# Nanobody variants against a pyridoxamine 5'-phosphate oxidase domain protein

The starting design is a 120-residue nanobody (VHH) that lies across a helix and neighbouring strands of its target, a pyridoxamine 5'-phosphate oxidase N-terminal domain-containing protein.

Starting design: QVQLQESGGGLVQPGGSLRLSCAASGFTVSESLMYWVRQAPEKGLEWVSTIRKGTGSIYYKDSVKGRFTVSRDNAKNTLYLQMNSLKPEDAAQYYCATYEPRGGGIIDYRGQGTQVTVSS

Target: MVKMPPDVQEAISKQSPVPVATADSAGKPNVVFVGFLRIVDDETIQIADNFFDKTAANLGENPHVSIVVYDGEKKKSFQIKGSVEIVTEGSVYADVVAWVHAKSKALPAKAAVVMHVEEVYNAMYGPDAGKRII

Structure prediction before any mutation:
Amino acid sequence: MVKMPPDVQEAISKQSPVPVATADSAGKPNVVFVGFLRIVDDETIQIADNFFDKTAANLGENPHVSIVVYDGEKKKSFQIKGSVEIVTEGSVYADVVAWVHAKSKALPAKAAVVMHVEEVYNAMYGPDAGKRII
Amino acid sequence: QVQLQESGGGLVQPGGSLRLSCAASGFTVSESLMYWVRQAPEKGLEWVSTIRKGTGSIYYKDSVKGRFTVSRDNAKNTLYLQMNSLKPEDAAQYYCATYEPRGGGIIDYRGQGTQVTVSS
Repeated sequence: MVKMPPDVQEAISKQSPVPVATADSAGKPNVVFVGFLRIVDDETIQIADNFFDKTAANLGENPHVSIVVYDGEKKKSFQIKGSVEIVTEGSVYADVVAWVHAKSKALPAKAAVVMHVEEVYNAMYGPDAGKRII
Repeated sequence: QVQLQESGGGLVQPGGSLRLSCAASGFTVSESLMYWVRQAPEKGLEWVSTIRKGTGSIYYKDSVKGRFTVSRDNAKNTLYLQMNSLKPEDAAQYYCATYEPRGGGIIDYRGQGTQVTVSS
């Protein structure tokens, strides 16, 4: 795991919803917008699974994820890649359920998706486009 | 090895107070994401509080906010839960918790817990 720099964390926290990319074991891609995504520390992002279908199926057979964020104020964009663990019990899941239900008790909170950040790239156009940040 | 030991539970009357301790070894509490959770008979694990790393924020379940306070003693590597104005619905086994990622899985570390009983 790697530690996200502060500007990467800021860009993530400013964006809702966040596009989240997954793929099956054959590499067929899927992308959805995710409304319940938060940073819990500089290495870890939590995502709540309320209505995942193909995303949940992909993560069950291929635990890799990519997200992209854009901070228009700072003119910065980042691609963040990592691996996930699907959590449906214990302290981490209880916390995610409370977070989701603080916004709406009607949401199913089927799982917590815990993303461990492995790579961060510059996604802004220009001379540093596509360069690995960490 | 990650180890957690909760203590300080007991029997109190409604409106009473208790202070729970969570002594940690094998990791640094102030550099870890920490939880207080509880479990009552016939109920699932219930979230009470999240304590984020470093100078990070502390979050509470709505029903305990204003009555419960989390603190840390970094020199003792110990987390505390001060519980005031206790109610019968607060009766449960209380755990402090942390996690450690291991090869595609999260290890949810908890101690054996400490029992809080509120007389009725």

Numbering is sequential along each chain and follows no antibody scheme. The binder's Y35, V37, L45, W47, T50, Y99 and D108 gather around the target's G90 and the helix from S91 to A98. In CDR2, R52 and K53 meet the target strand from I39 to D41, while P101 and I106 of CDR3 cover the target's E85, V87 and H116.

Nothing here is measured: all structures and outcomes are a model's predictions. Each step starts from the best design so far and is compared with it.

## Step 1: P101E

P101, in the binder's CDR3, rests against the target's H116. With glutamate there, the design ranks lower, so proline stays. The variant cannot be placed reliably on the target. A negative charge may be unwelcome near the target's E43 and E85, and the loop may miss proline's rigidity.

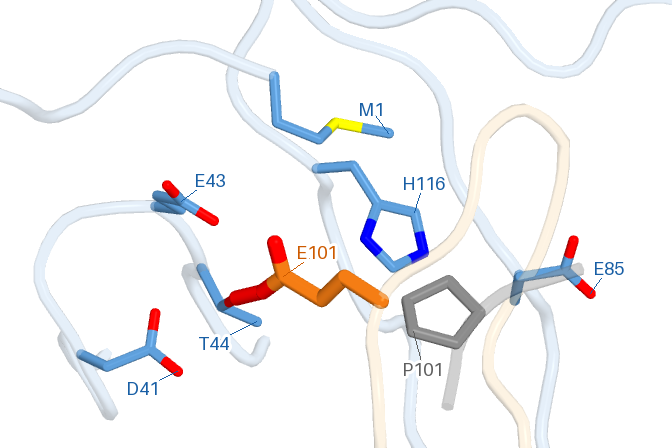
P101E, with the old side chain in gray, the new one in orange and target residues, including E43, E85 and H116, in blue. Here and below, any dashes link polar atoms that lie close in one sampled model; only those that persist from model to model count as bonds in the text.

## Step 2: G105K

G105 in CDR3 only grazes the target's E85. Changing it to lysine gives a design that ranks higher, and G105K is carried forward. The lysine also just brushes E85, while elsewhere the binder's R52 no longer sits close to the target's like-charged R38. Loose attraction to an acidic surface could help, but no new salt bridge explains the gain.

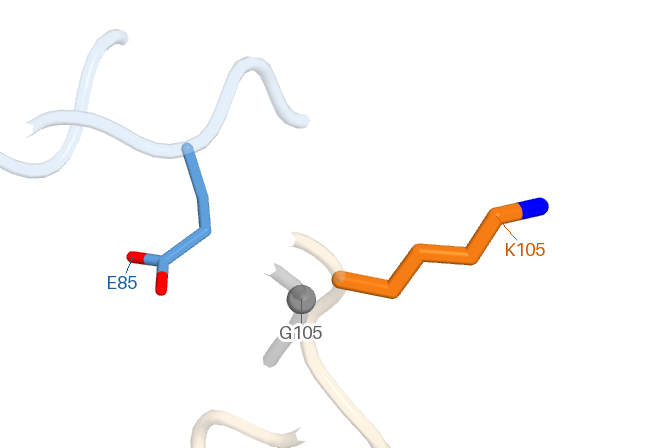
G105K beside the target's E85.

## Step 3: T50L

Leucine replaces T50, a CDR2 residue that hydrogen-bonds to D95 on the target helix. The variant is far inferior by the score and is dropped. Its placement is uncertain, but leucine has no hydroxyl to offer and probably crowds the carboxylate with a larger, nonpolar group.

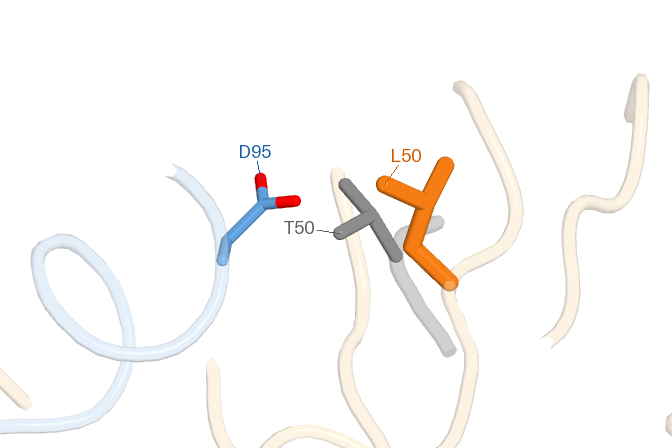
T50L beside the target's D95.

## Step 4: P101D+K105R

Two CDR3 residues change together: P101, which lies against the target's H116, and K105, at the fringe of its E85. The pair ranks far lower, and neither is kept. No dependable binding mode emerges. An acid at position 101 again accompanies a loss, though its effect cannot be separated from the arginine's.

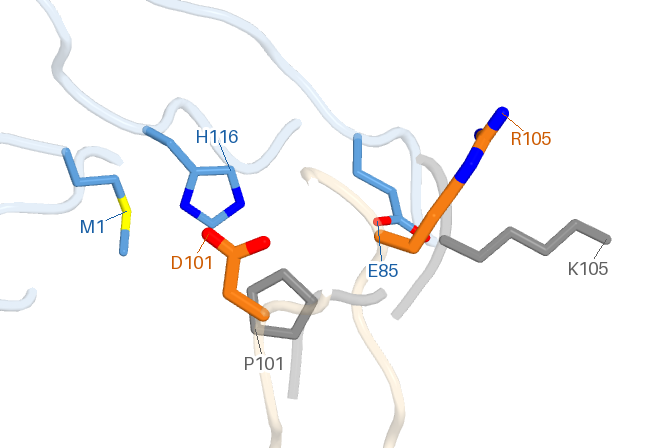
P101D+K105R with the target's M1, E85 and H116.

## Step 5: T50I

The binder's T50, hydrogen-bonded to the target's D95, now becomes isoleucine, which shares threonine's branched shape. This design ranks far lower, leaving T50 in place. The complex is poorly defined. Taken with T50L, the result suggests that the position needs a hydroxyl, a small side chain or both.

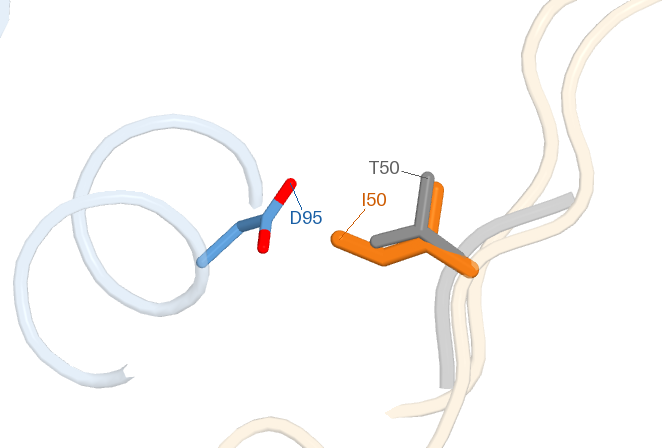
T50I laid onto the earlier design's pose, with the target's D95.

## Step 6: A97Y

A97, at the base of CDR3, makes marginal contact with the target's S91. Tyrosine here is far inferior by the score and is discarded. The model finds no convincing fit, plausibly because the ring needs more room than the start of the target helix leaves.

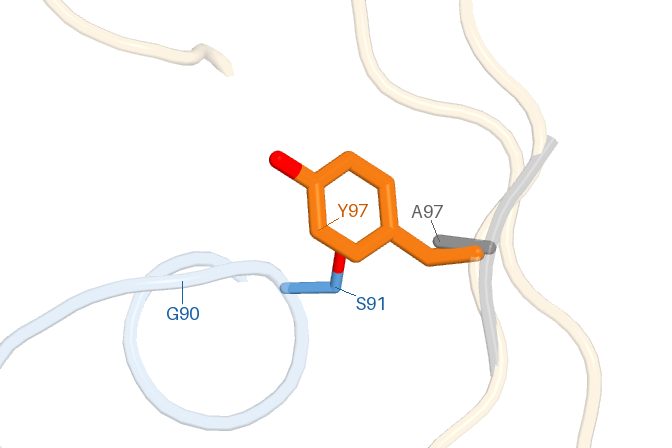
A97Y overlaid on the earlier design's pose, with the target's G90 and S91.

## Step 7: R52Y+K53R

In CDR2, R52 leans on the target's V40 and hydrogen-bonds to its backbone, while K53 forms salt bridges with the target's D41 and E43. With tyrosine and arginine in their places, the design ranks far lower and is set aside. Its contacts cannot be read with confidence. Position 53 stays positive, so losing R52's backbone bond is a plausible cause, but either mutation could be responsible.

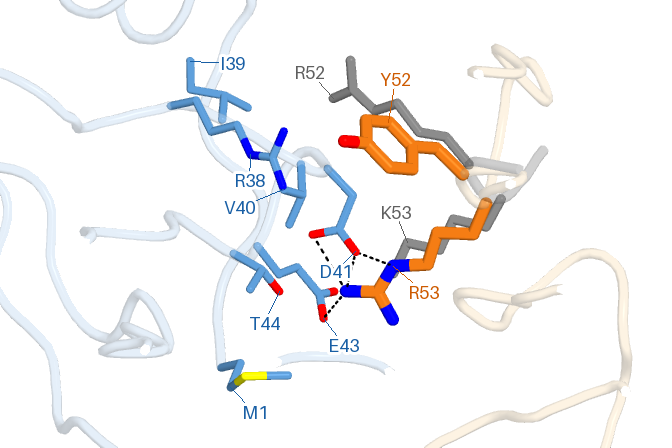
R52Y+K53R with target residues including R38, I39, V40, D41 and E43.

## Step 8: Y35R

Arginine replaces Y35 of CDR1, whose ring lies over the target's S91, V92 and D95. By the score the result is far inferior, so tyrosine remains. No reliable pose is predicted. Although arginine could in principle pair with D95, it probably covers the helix less well than an aromatic ring.

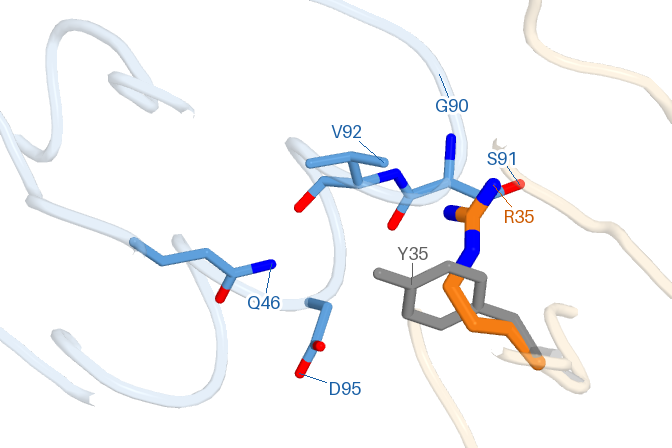
Y35R laid onto the earlier design's pose, with target residues including S91, V92 and D95.

## Step 9: K53N

The binder's K53, salt-bridged to the target's D41 and E43, changes on its own to asparagine. The variant ranks far lower and is not kept. Its position on the target is unresolved. A short, neutral amide presumably lacks both the reach and the charge for this acidic pair.

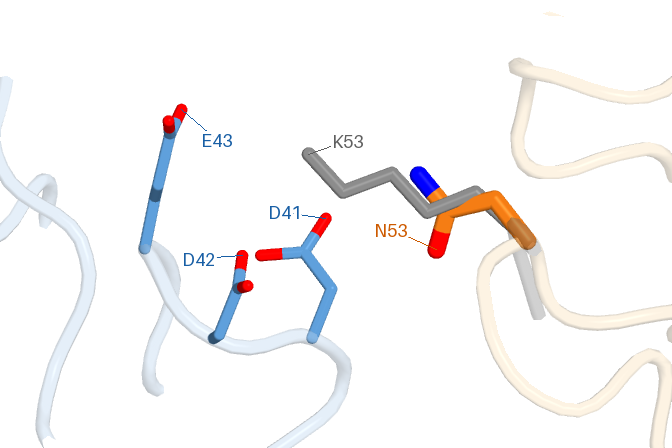
K53N near the target's D41, D42 and E43.

## Step 10: I106L

I106 in CDR3 sits on the target's strand residues E85, V87 and V114. Its isomer leucine is far superior by the score, making G105K+I106L the best design so far. Leucine touches the same residues, so the contacts alone do not explain the gain. Moving the branch one carbon farther from the backbone may let it settle more snugly against the valines.

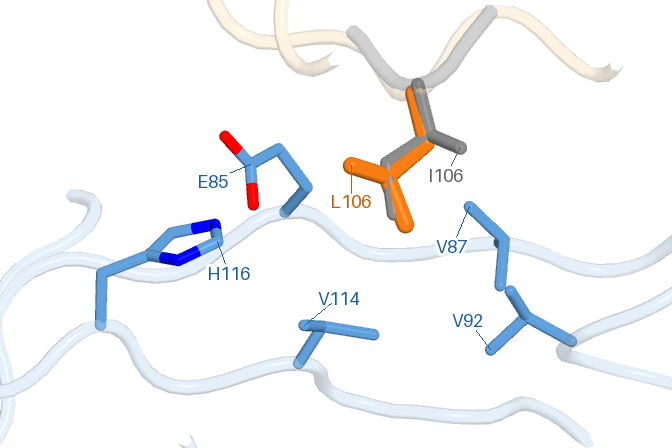
I106L among the target's E85, V87, V92, V114 and H116.

## Step 11: K53N+Y99I

This step replaces the binder's K53, paired with the target's D41 and E43, and Y99 of CDR3, which rests on the target's V92. Together the mutations rank far lower, and both are dropped. The model cannot dock the variant with confidence. K53N was costly alone, so the result says little about isoleucine at position 99.

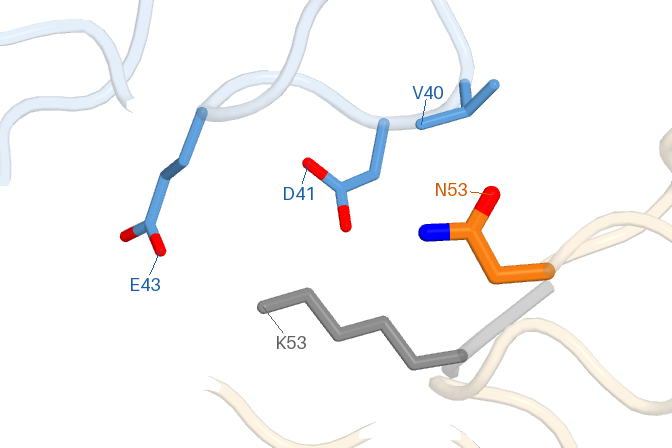
The K53N mutation with the target's V40, D41 and E43.

## Step 12: D108L

D108 in CDR3 lies against the target's G90 and hydrogen-bonds to the backbone and side chain of its S91. Leucine in its place ranks far lower, so aspartate stays. There is no trustworthy pose to inspect. Aspartate probably caps the start of the target helix, where backbone NH groups lack partners, and a hydrocarbon cannot do that.

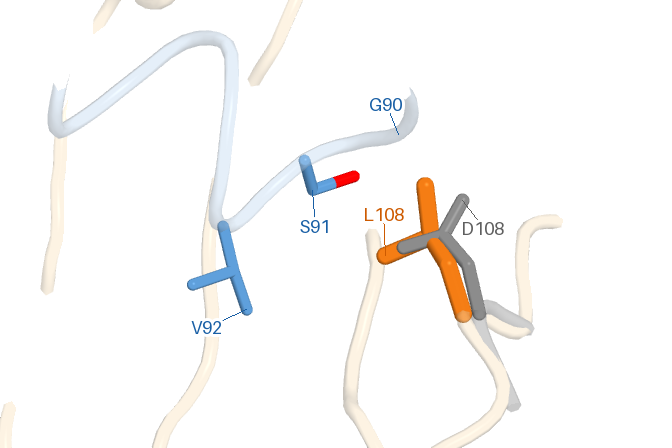
D108L overlaid on the earlier design's pose, with the target's G90, S91 and V92.

## Step 13: D108S

The same aspartate, in contact with the target's G90 and S91, becomes a small, polar serine. This variant is also far inferior by the score and is discarded. Its binding mode is uncertain. Polarity alone seems insufficient, which points to the carboxylate's charge or reach.

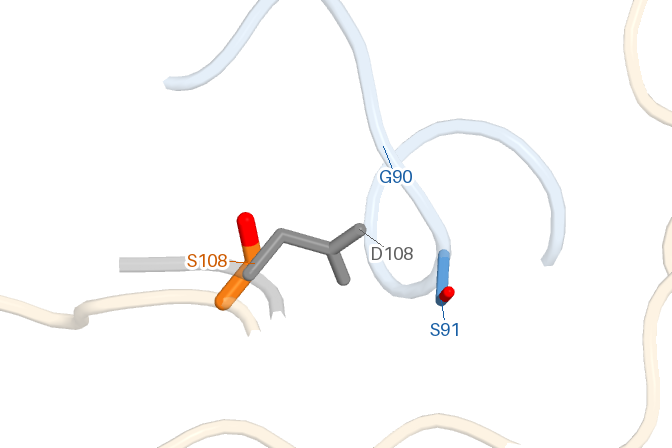
D108S laid onto the earlier design's pose, with the target's G90 and S91.

## Step 14: R52Y+K53V

The binder's R52 now hydrogen-bonds to the target backbone at I39 and V40, and K53 pairs with the target's D41 and E43. Substituting tyrosine and valine gives a design that ranks far lower, and CDR2 stays as it is. No clear arrangement is predicted. Losing arginine's backbone bonds and lysine's charge could each contribute.

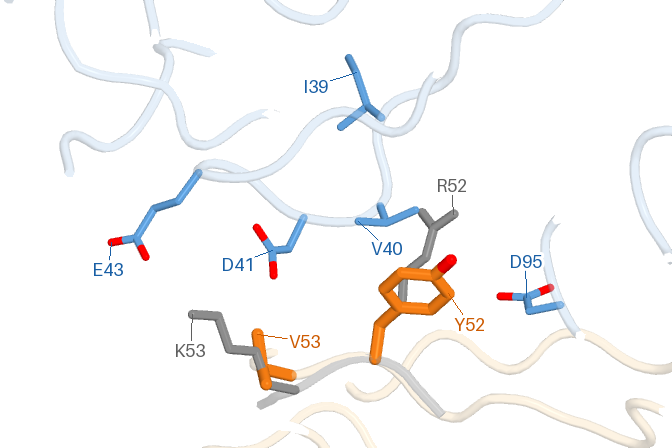
R52Y+K53V overlaid on the earlier design's pose, with target residues including I39, V40, D41 and E43.

## Step 15: L33H+R52Y

L33 of CDR1 and R52 of CDR2 both touch the target's V40, and R52 also bonds to that strand's backbone. With histidine and tyrosine there, the design ranks lower and is not carried forward.

H33 contacts and hydrogen-bonds to the target's D41, while Y52 stays on V40 without the backbone bonds. Elsewhere, the binder's W47 loses a hydrogen bond to the target's D95, and K53 no longer presses against D41. The new bond apparently fails to offset these losses.

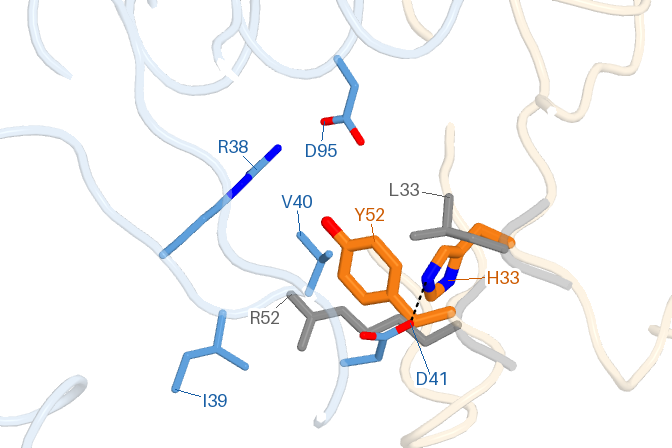
L33H+R52Y with the target's R38, I39, V40, D41 and D95.

## Step 16: L33A+A97S

The binder's L33, against the target's V40, shrinks to alanine, and A97, just within reach of the target's S91, becomes serine. The combination is far superior by the score, and both mutations are kept.

S97 hydrogen-bonds to S91, whereas A33 has no consistent target contact. The binder's W47 loses its hydrogen bond to D95, and R52 loses its bond to the V40 backbone and is again near the target's R38. Serine may add a polar partner where tyrosine seemed too large, and alanine may ease crowding, but neither mutation is tested alone.

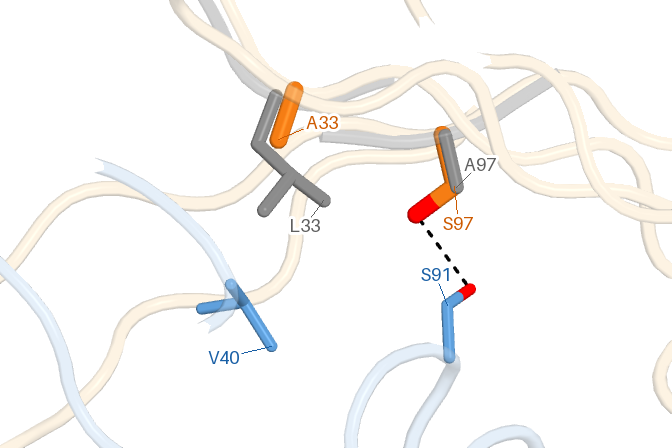
L33A+A97S with the target's V40 and S91.

## The final design

The best design overall is L33A+A97S+G105K+I106L. It ranks far higher than the start, and its interface is predicted with confidence.

Final sequence: QVQLQESGGGLVQPGGSLRLSCAASGFTVSESAMYWVRQAPEKGLEWVSTIRKGTGSIYYKDSVKGRFTVSRDNAKNTLYLQMNSLKPEDAAQYYCSTYEPRGGKLIDYRGQGTQVTVSS

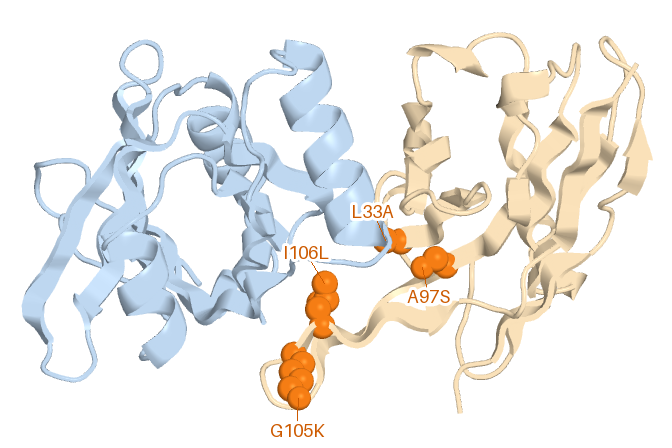
The whole final complex, with the target in pale blue, the binder in pale orange and side chains that differ from the start as orange spheres.

## What this target wants from a binder

Along the target helix, the predictions favor aromatic cover combined with well-placed polar groups. The binder's Y35, W47 and Y99 supply the rings, T50 offers a hydroxyl to the target's D95, and D108 offers a carboxylate to its S91. Serine at binder position 97 also bonds to S91 and is favored in combination with alanine at 33.

On the strands, the predictions favor leucine at binder position 106 over the target's V87 and V114, proline at 101 against its H116, and lysine at 53 beside its D41 and E43. Arginine at 52 holds the target backbone at I39, though it is only ever replaced alongside another mutation. Lysine is preferred to glycine at 105 despite making little contact.

For predicted binding, the changes to avoid are larger nonpolar residues at 50, a bulky ring at 97, arginine at 35, an acid at 101, and loss of the positive charge at 53 or the carboxylate at 108.